Designing a minibinder for a putative Enterobacteriaceae receptor

The target is a putative receptor from Enterobacteriaceae, possibly a single domain of it.

Target sequence: MATLDGKTSTLISRVKVDPADAEHYFLNIALNSAAGVGYIADTNTRDVLVVRLDSGKLVDRIASPNSVAVLYNAMRDEIYVTHRNDRSISVIDARTHRLKHTLKTAAMPNSLVLSADGGTLYASVKQDEKSDRPDYVLKIDLTQF

Starting binder sequence: SFDLEDLIRAAVLVARYAEDSMGVTSLNAIFSEDEDGDAYINVFPTRPSASGPSYTSASYRLRRVRDDDGNEVLEAEVRDDGRFVRIS

The predicted pose of the binder on its target:
Amino acid sequence: MATLDGKTSTLISRVKVDPADAEHYFLNIALNSAAGVGYIADTNTRDVLVVRLDSGKLVDRIASPNSVAVLYNAMRDEIYVTHRNDRSISVIDARTHRLKHTLKTAAMPNSLVLSADGGTLYASVKQDEKSDRPDYVLKIDLTQF
Amino acid sequence: SFDLEDLIRAAVLVARYAEDSMGVTSLNAIFSEDEDGDAYINVFPTRPSASGPSYTSASYRLRRVRDDDGNEVLEAEVRDDGRFVRIS
């Protein structure tokens, strides 16, 4: 069985196991309309799924454990992924799906938003439950990479 | 009632609608059912801001319908002026 087929089969099997937990089901999706794909952070798998926008069919998985949020930057052709447990943000080349850089964060990064010009990434950062420090927003100058 | 393939297709449908109508290219989606068994996608499209992430939420109702060939397809409806209007 080829790796691509195994990824597709594994995803379908994992998804169909039991949607009874789907009373609430959480996805984050970012569009790359020029390439006709979407990137999905799925709370159950925590990998980034690459799907065709015209069909919803899975065409790739980007190994990205503990992924929570995903964002696409068309100005740089990059994908950004938050890793809550690893306290990091991945910068991934959208053409190759290879990791370009890992940005360490002091606490658990959560959601992402991009400035209009694509040069600044904002990340919400959650403190762990035991911390008395406030949650904050991290501002990242993407032109420094 | 919905498997992950259905949820992915619904998320893609709603995300493309949000891109076409509001210019957003990223969103969070929460799938839920209400007490009457109706299924929803509640989305939090993100927009750039000077102070960090911000959200504007929207709700889309999900329905399975039969097309003219008898196939079940997913349909999403957006609330417009107090009622739901199909987006597909």

Every structure and outcome here is a computer prediction, with no laboratory measurement behind it.

Trial 1. The binder received L4→M and R16→M in its first helix and T46→Y in a loop. L4 had rested on target Y25, R16 had leaned on target L53 and hydrogen-bonded to its backbone, and T46 had grazed target L112 and V113. The combination was strongly disfavored by the calculation. Both methionines kept the packing partners and Y46 met target S111, but the binder moved and the bond to L53 disappeared. Methionine cannot replace arginine as a hydrogen-bond donor, which may explain part of the loss.

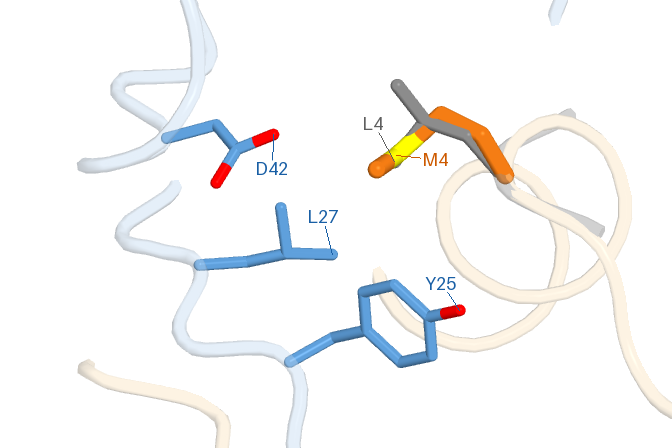
L4→M near target Y25, L27 and D42, with the old binder overlaid on the new pose; the old side chain is gray, the new one orange and target residues blue. Each close-up shows one of several predicted models, with close polar atoms joined by dashes; the text follows the consensus of the predictions, so the two can differ.

Trial 2. L27→F changed the binder's first strand, where the leucine had packed against target I29 and made backbone hydrogen bonds to target N28 and I29. It was predicted to diminish binding sharply. F27 held on to I29 but lost the N28 bond, and the shifted binder gave up packing against target Y25 and A30 as well. A rigid ring may fit poorly where two strands must lie close together.

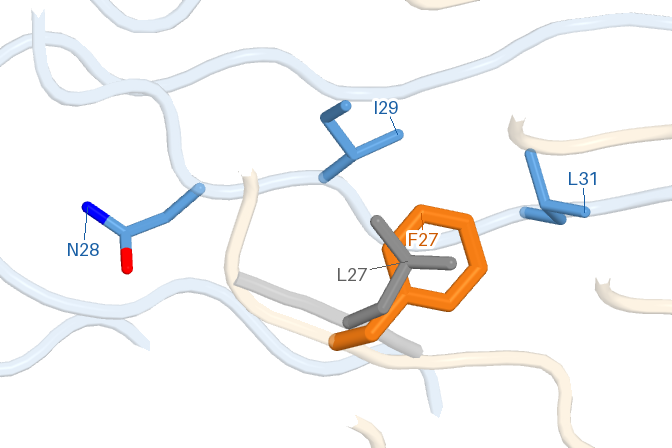
L27→F beside target N28, I29 and L31.

Trial 3. I87→R altered a loop residue near the binder's C-terminus that had no lasting contact with the target. The variant underperformed in silico. The arginine found no steady partner either, yet the pose changed and binder R9 lost its hydrogen bond to the backbone of target S55. Any effect was probably indirect.

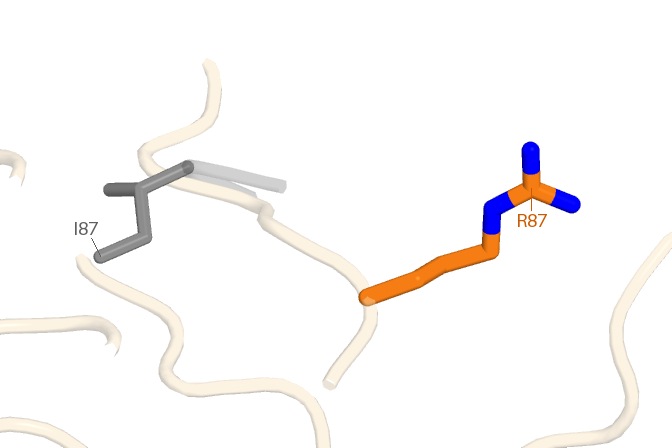
I87→R with the old binder overlaid on the new pose and no target residue close enough to draw.

Trial 4. L4→A shortened the binder helix residue that lay against target Y25. The calculation disfavored it. The alanine had no persistent contact and the binder shifted, suggesting that a methyl group is too short to reach the tyrosine ring.

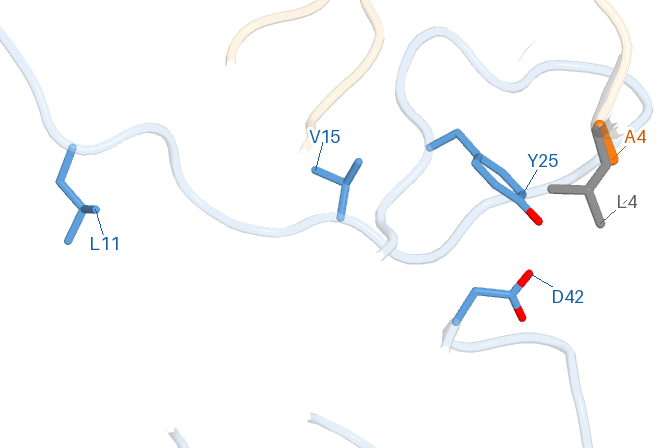
L4→A with target L11, V15, Y25 and D42.

Trial 5. L4→H put a polar ring in place of that same binder leucine on target Y25. This mutation was predicted to boost binding and became part of the best design so far. H4 still packed on Y25 and added hydrogen bonds to target Y25 and D42. Offering both a flat surface and polar nitrogens probably suits this spot. The gain came despite a shift that cost binder I8 its contacts with target V51 and G56, and binder R9 its bond to target S55.

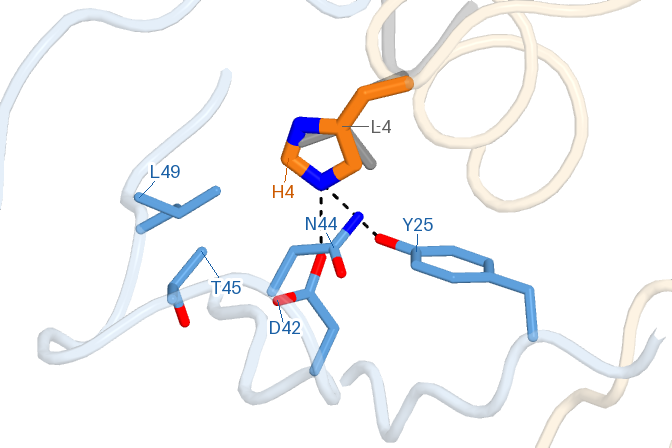
L4→H among target Y25, D42, N44, T45 and L49, with the old binder overlaid on the new pose.

Trial 6. S32→A in the binder's first strand was paired with E35→K in the following loop. S32 had only brushed target E23 and H24, and E35 had no stable partner. The pair underperformed the best design so far in silico. The pose moved, but A32 brushed the same residues and K35 stayed unengaged, so the contacts do not explain the decline.

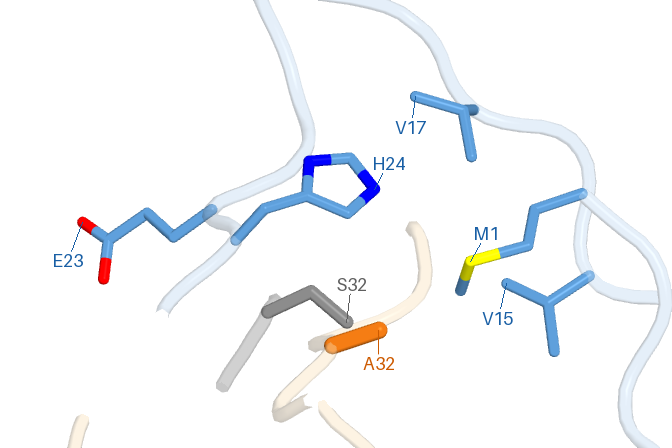
S32→A with target M1, V15, V17, E23 and H24.

Trial 7. Y17→F removed a hydroxyl from the binder's first helix, and D80→G removed a side chain from its fourth strand. Neither residue had been in regular contact with the target. Together the mutations were predicted to diminish binding. The replacements were equally unengaged, though the pose changed. Glycine may have loosened the strand, but its effect was not tested alone.

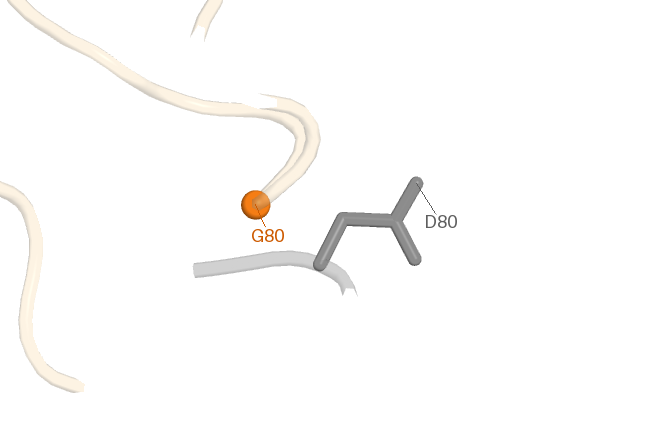
D80→G with the old binder overlaid on the new pose and no target residue near enough to show.

Trial 8. S51→G trimmed a binder loop residue that had no consistent hold on the target. It was disfavored by the calculation. G51 made no steady contact, although binder P48 picked up target S124 as the pose shifted. Extra loop flexibility is one possible cause.

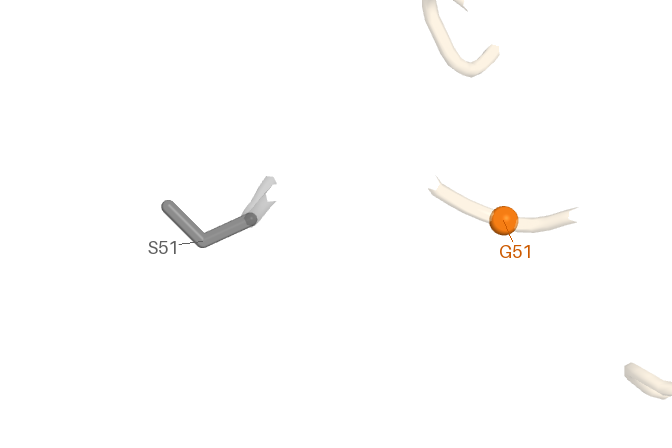
S51→G with the old binder overlaid on the new pose and no target residue within drawing range.

Trial 9. P48→W enlarged a residue in the same binder loop, where the proline had sat on target V113 and V137. Predicted binding was essentially unchanged, and the proline stayed. In an adjusted pose, the tryptophan kept those partners and also reached target Y122. There seemed to be room for a large ring but little reward for it.

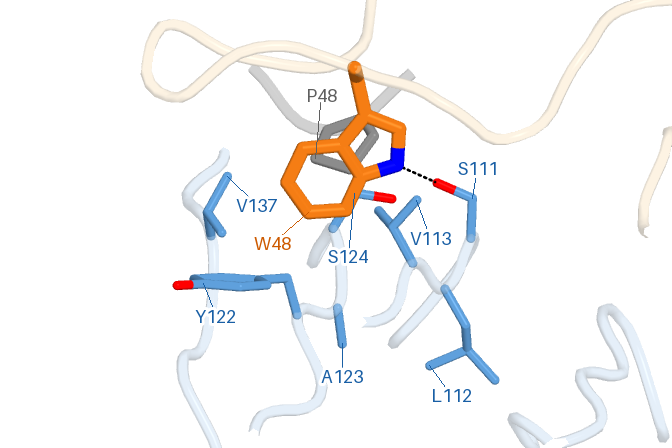
W48 from P48→W near target V113, Y122, S124 and V137, with the old binder overlaid on the new pose.

Trial 10. R9→I, Y17→L and S21→E all fell in the binder's first helix. R9 had lightly touched target S55 and G56, while the other two had no lasting contacts. The variant underperformed by a wide margin in silico. The calculation could not place the binder with confidence, leaving no contacts to interpret and no way to single out a mutation.

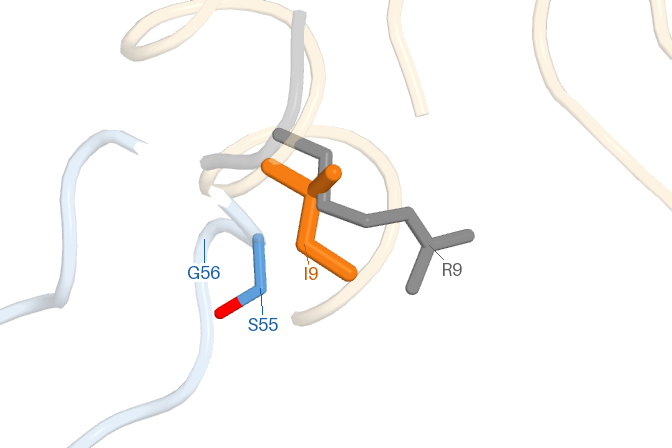
R9→I near target S55 and G56.

Trial 11. L27→F was tried again, now in the binder carrying H4. The leucine had still been packing on target I29, with backbone bonds to target N28 and I29. The calculation heavily disfavored the change. This time the bonds survived, but the ring packed on target L31 instead, and in the altered pose binder A11 and A29 both lost contact with target L27. Poor fit of the ring could account for both phenylalanine results.

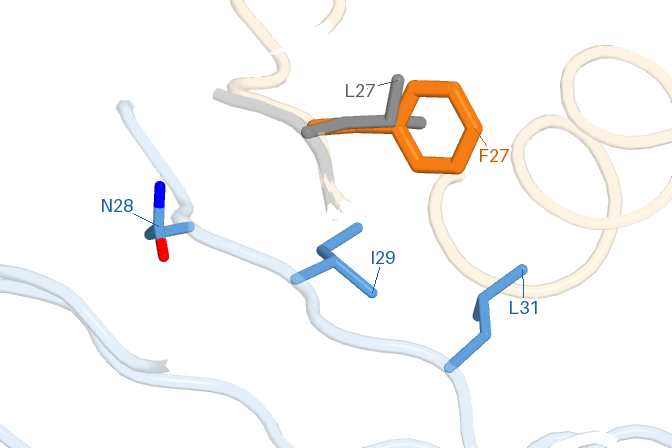
L27→F alongside target N28, I29 and L31.

Trial 12. L27→E placed a negative charge where the binder's leucine had lain against target I29. A steep drop in binding was predicted. The pose shifted, although E27 kept both the backbone bonds and the packing. The contacts alone do not explain this, but a carboxylate pressed against a hydrophobic side chain would likely pay a price for shedding water.

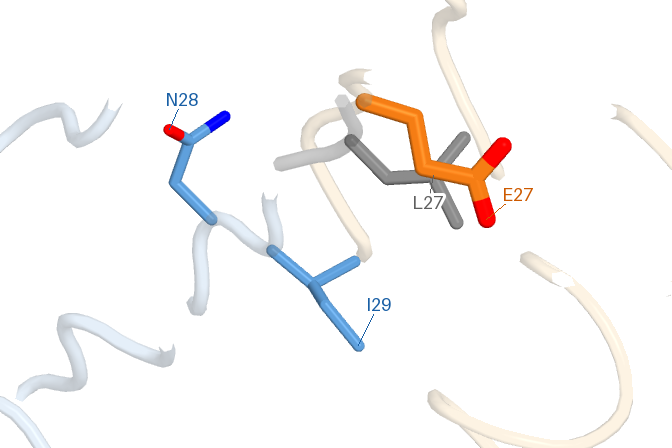
L27→E next to target N28 and I29.

Trial 13. P48→F and A50→F added aromatic rings to one binder loop. P48 had rested on target V113 and V137, and A50 had just skimmed V137. The double mutant fell far behind the best design so far in silico. Its rings spread across a broad target patch including Y122, S124, Y136 and V137, and other contacts formed too, but the binder moved and its A11 left target L27. The added bulk may have pulled it out of a better arrangement. Since tryptophan was tolerated at 48, position 50 or the pairing is the likelier cause.

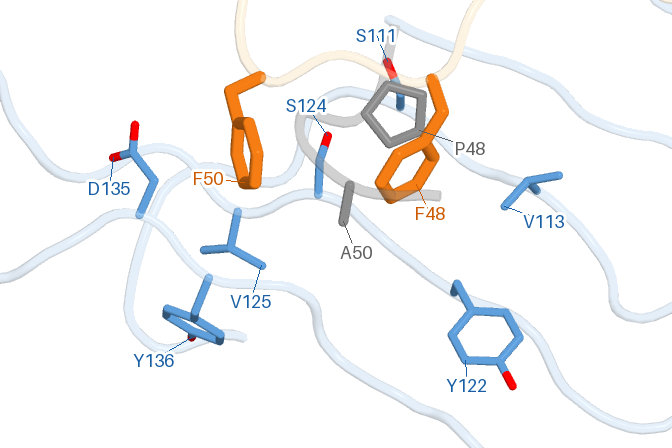
P48→F and A50→F among target V113, Y122, S124, V125, D135 and Y136.

Trial 14. A18→L in the binder's first helix came with I30→E in its first strand. A18 had no steady target contact, while I30 had packed on target H24 and F26. The calculation favored the pair, and both were carried forward. L18 stayed off the interface, and E30 kept F26 but left H24. As the pose shifted, binder S26 gained a hydrogen bond to the backbone of target I29, and binder F31 lost its backbone bond to target Y25. Glutamate may suit a partly exposed strand position, or leucine may firm up the binder's fold; the trial could not separate these.

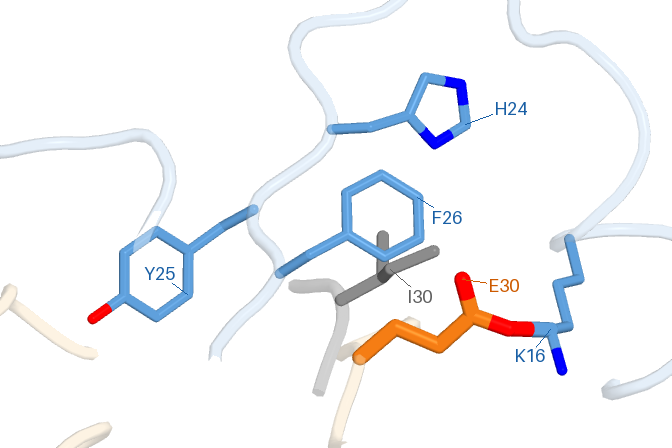
I30→E with target K16, H24, Y25 and F26.

Trial 15. The binder took V12→I in its first helix, S32→T in its first strand and F44→L in its second. V12 had packed on target L53, S32 had glanced off target I12 and V15, and F44 had no regular target partner. This set outperformed the best design so far in silico and was kept. Binder I12 reached target V51 as well as L53, T32 settled on target T10 and L11, and L44 stayed unengaged. In the new pose, binder I8 regained target V51, binder S49 met target A116, and binder A50 formed a backbone bond with target L114, while binder A15 lost target I29. Slightly larger branched side chains plausibly filled gaps, though no single mutation can take the credit.

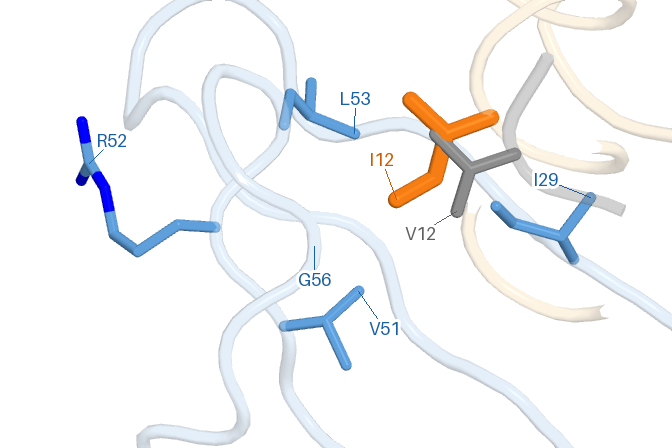
V12→I among target I29, V51, R52, L53 and G56.

Trial 16. N28→Q lengthened a binder strand residue that had packed against and hydrogen-bonded to the target's own N28. The calculation was about indifferent, so the asparagine remained. Q28 preserved those interactions and reached target F26. However, binder H4 stopped packing on target Y25, and binder S26 and L27 lost hydrogen bonds to target I29 and N28, respectively. Gains and losses may have cancelled.

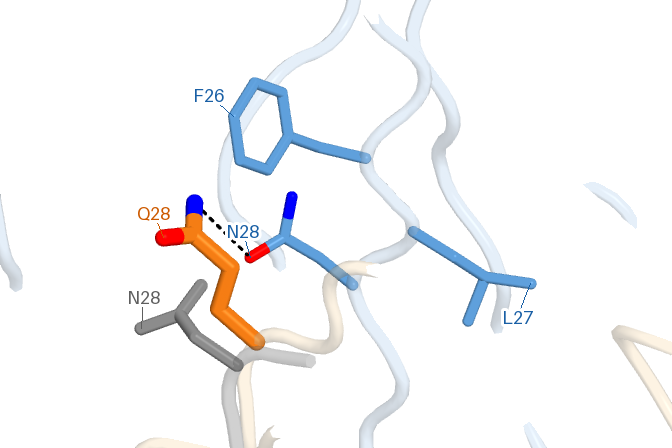
N28→Q facing target F26, L27 and N28.

Trial 17. L27→R introduced a long, positively charged side chain at the binder strand position that had packed on target I29 and bonded to target N28 and I29 through its backbone. It was predicted to diminish binding severely. No reliable placement of the binder emerged. Taken with phenylalanine and glutamate, this suggested that the site depends on both leucine's shape and its hydrophobicity.

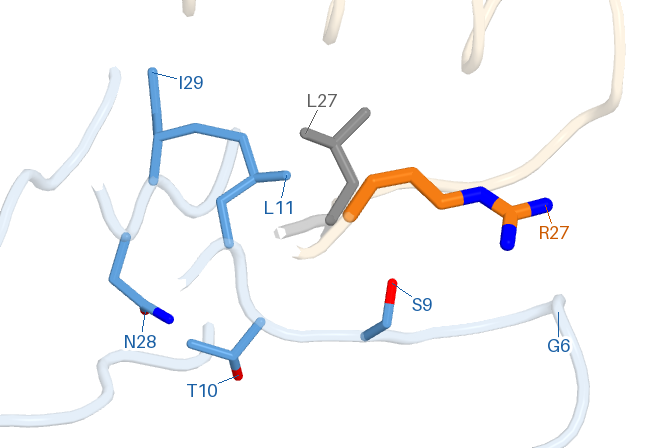
L27→R with target G6, S9, T10, L11, N28 and I29.

Trial 18. I8→L moved the branch point of a binder helix side chain that had nestled against target I40 and V51. The variant was strongly disfavored by the calculation. L8 kept I40 but traded V51 for target L49. The shifted binder gained a backbone bond from its P48 to target L114, while losing packing on target A30, A116 and Y122. Because the two amino acids are the same size, shape probably made the difference.

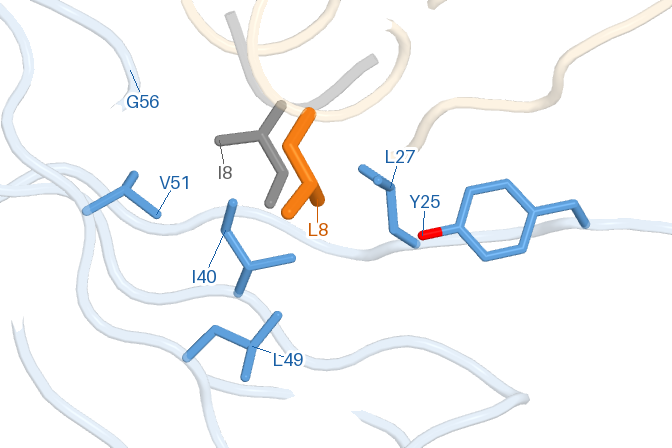
L8 from I8→L among target Y25, L27, I40, L49, V51 and G56.

The best design overall came from trial 15 and carried L4→H, V12→I, A18→L, I30→E, S32→T and F44→L. It far outperformed the starting binder in silico, and its interface was predicted with confidence.

Final binder sequence: SFDHEDLIRAAILVARYLEDSMGVTSLNAEFTEDEDGDAYINVLPTRPSASGPSYTSASYRLRRVRDDDGNEVLEAEVRDDGRFVRIS

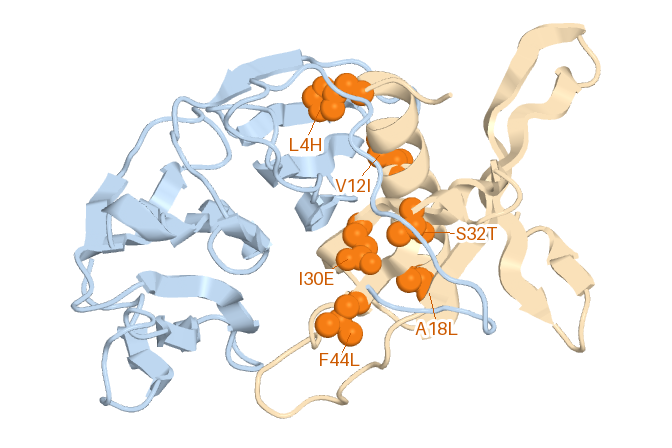
The whole final complex, with the target pale blue, the binder pale orange and side chains that differ from the start as orange spheres.

For this target, the predictions favored a helix lying on a hydrophobic patch, next to a strand paired with the target's backbone. On the binder helix, they favored histidine at 4 for target Y25 and D42, and isoleucine at 8 for target I40 and V51. Isoleucine at 12, part of a favored set, covered target V51 and L53. Binder R9 and R16 bonded to the target backbone at S55 and L53, and E19 to target S33.

On the binder strand, the predictions favored leucine at 27 against target I29. Either amide, asparagine or glutamine, served at 28, while E30 and T32 arrived in favored combinations. The final model also showed salt bridges from binder E33 to target R14, binder D34 and D36 to target K7, and binder R79 to target D5, though none was tested directly.

The predictions argued against phenylalanine or a charge at binder position 27, leucine at 8, alanine at 4, glycine at 51, and paired phenylalanines at 48 and 50. Overall, they favored a close fit over added bulk, and caution even at positions that made no steady contact with the target.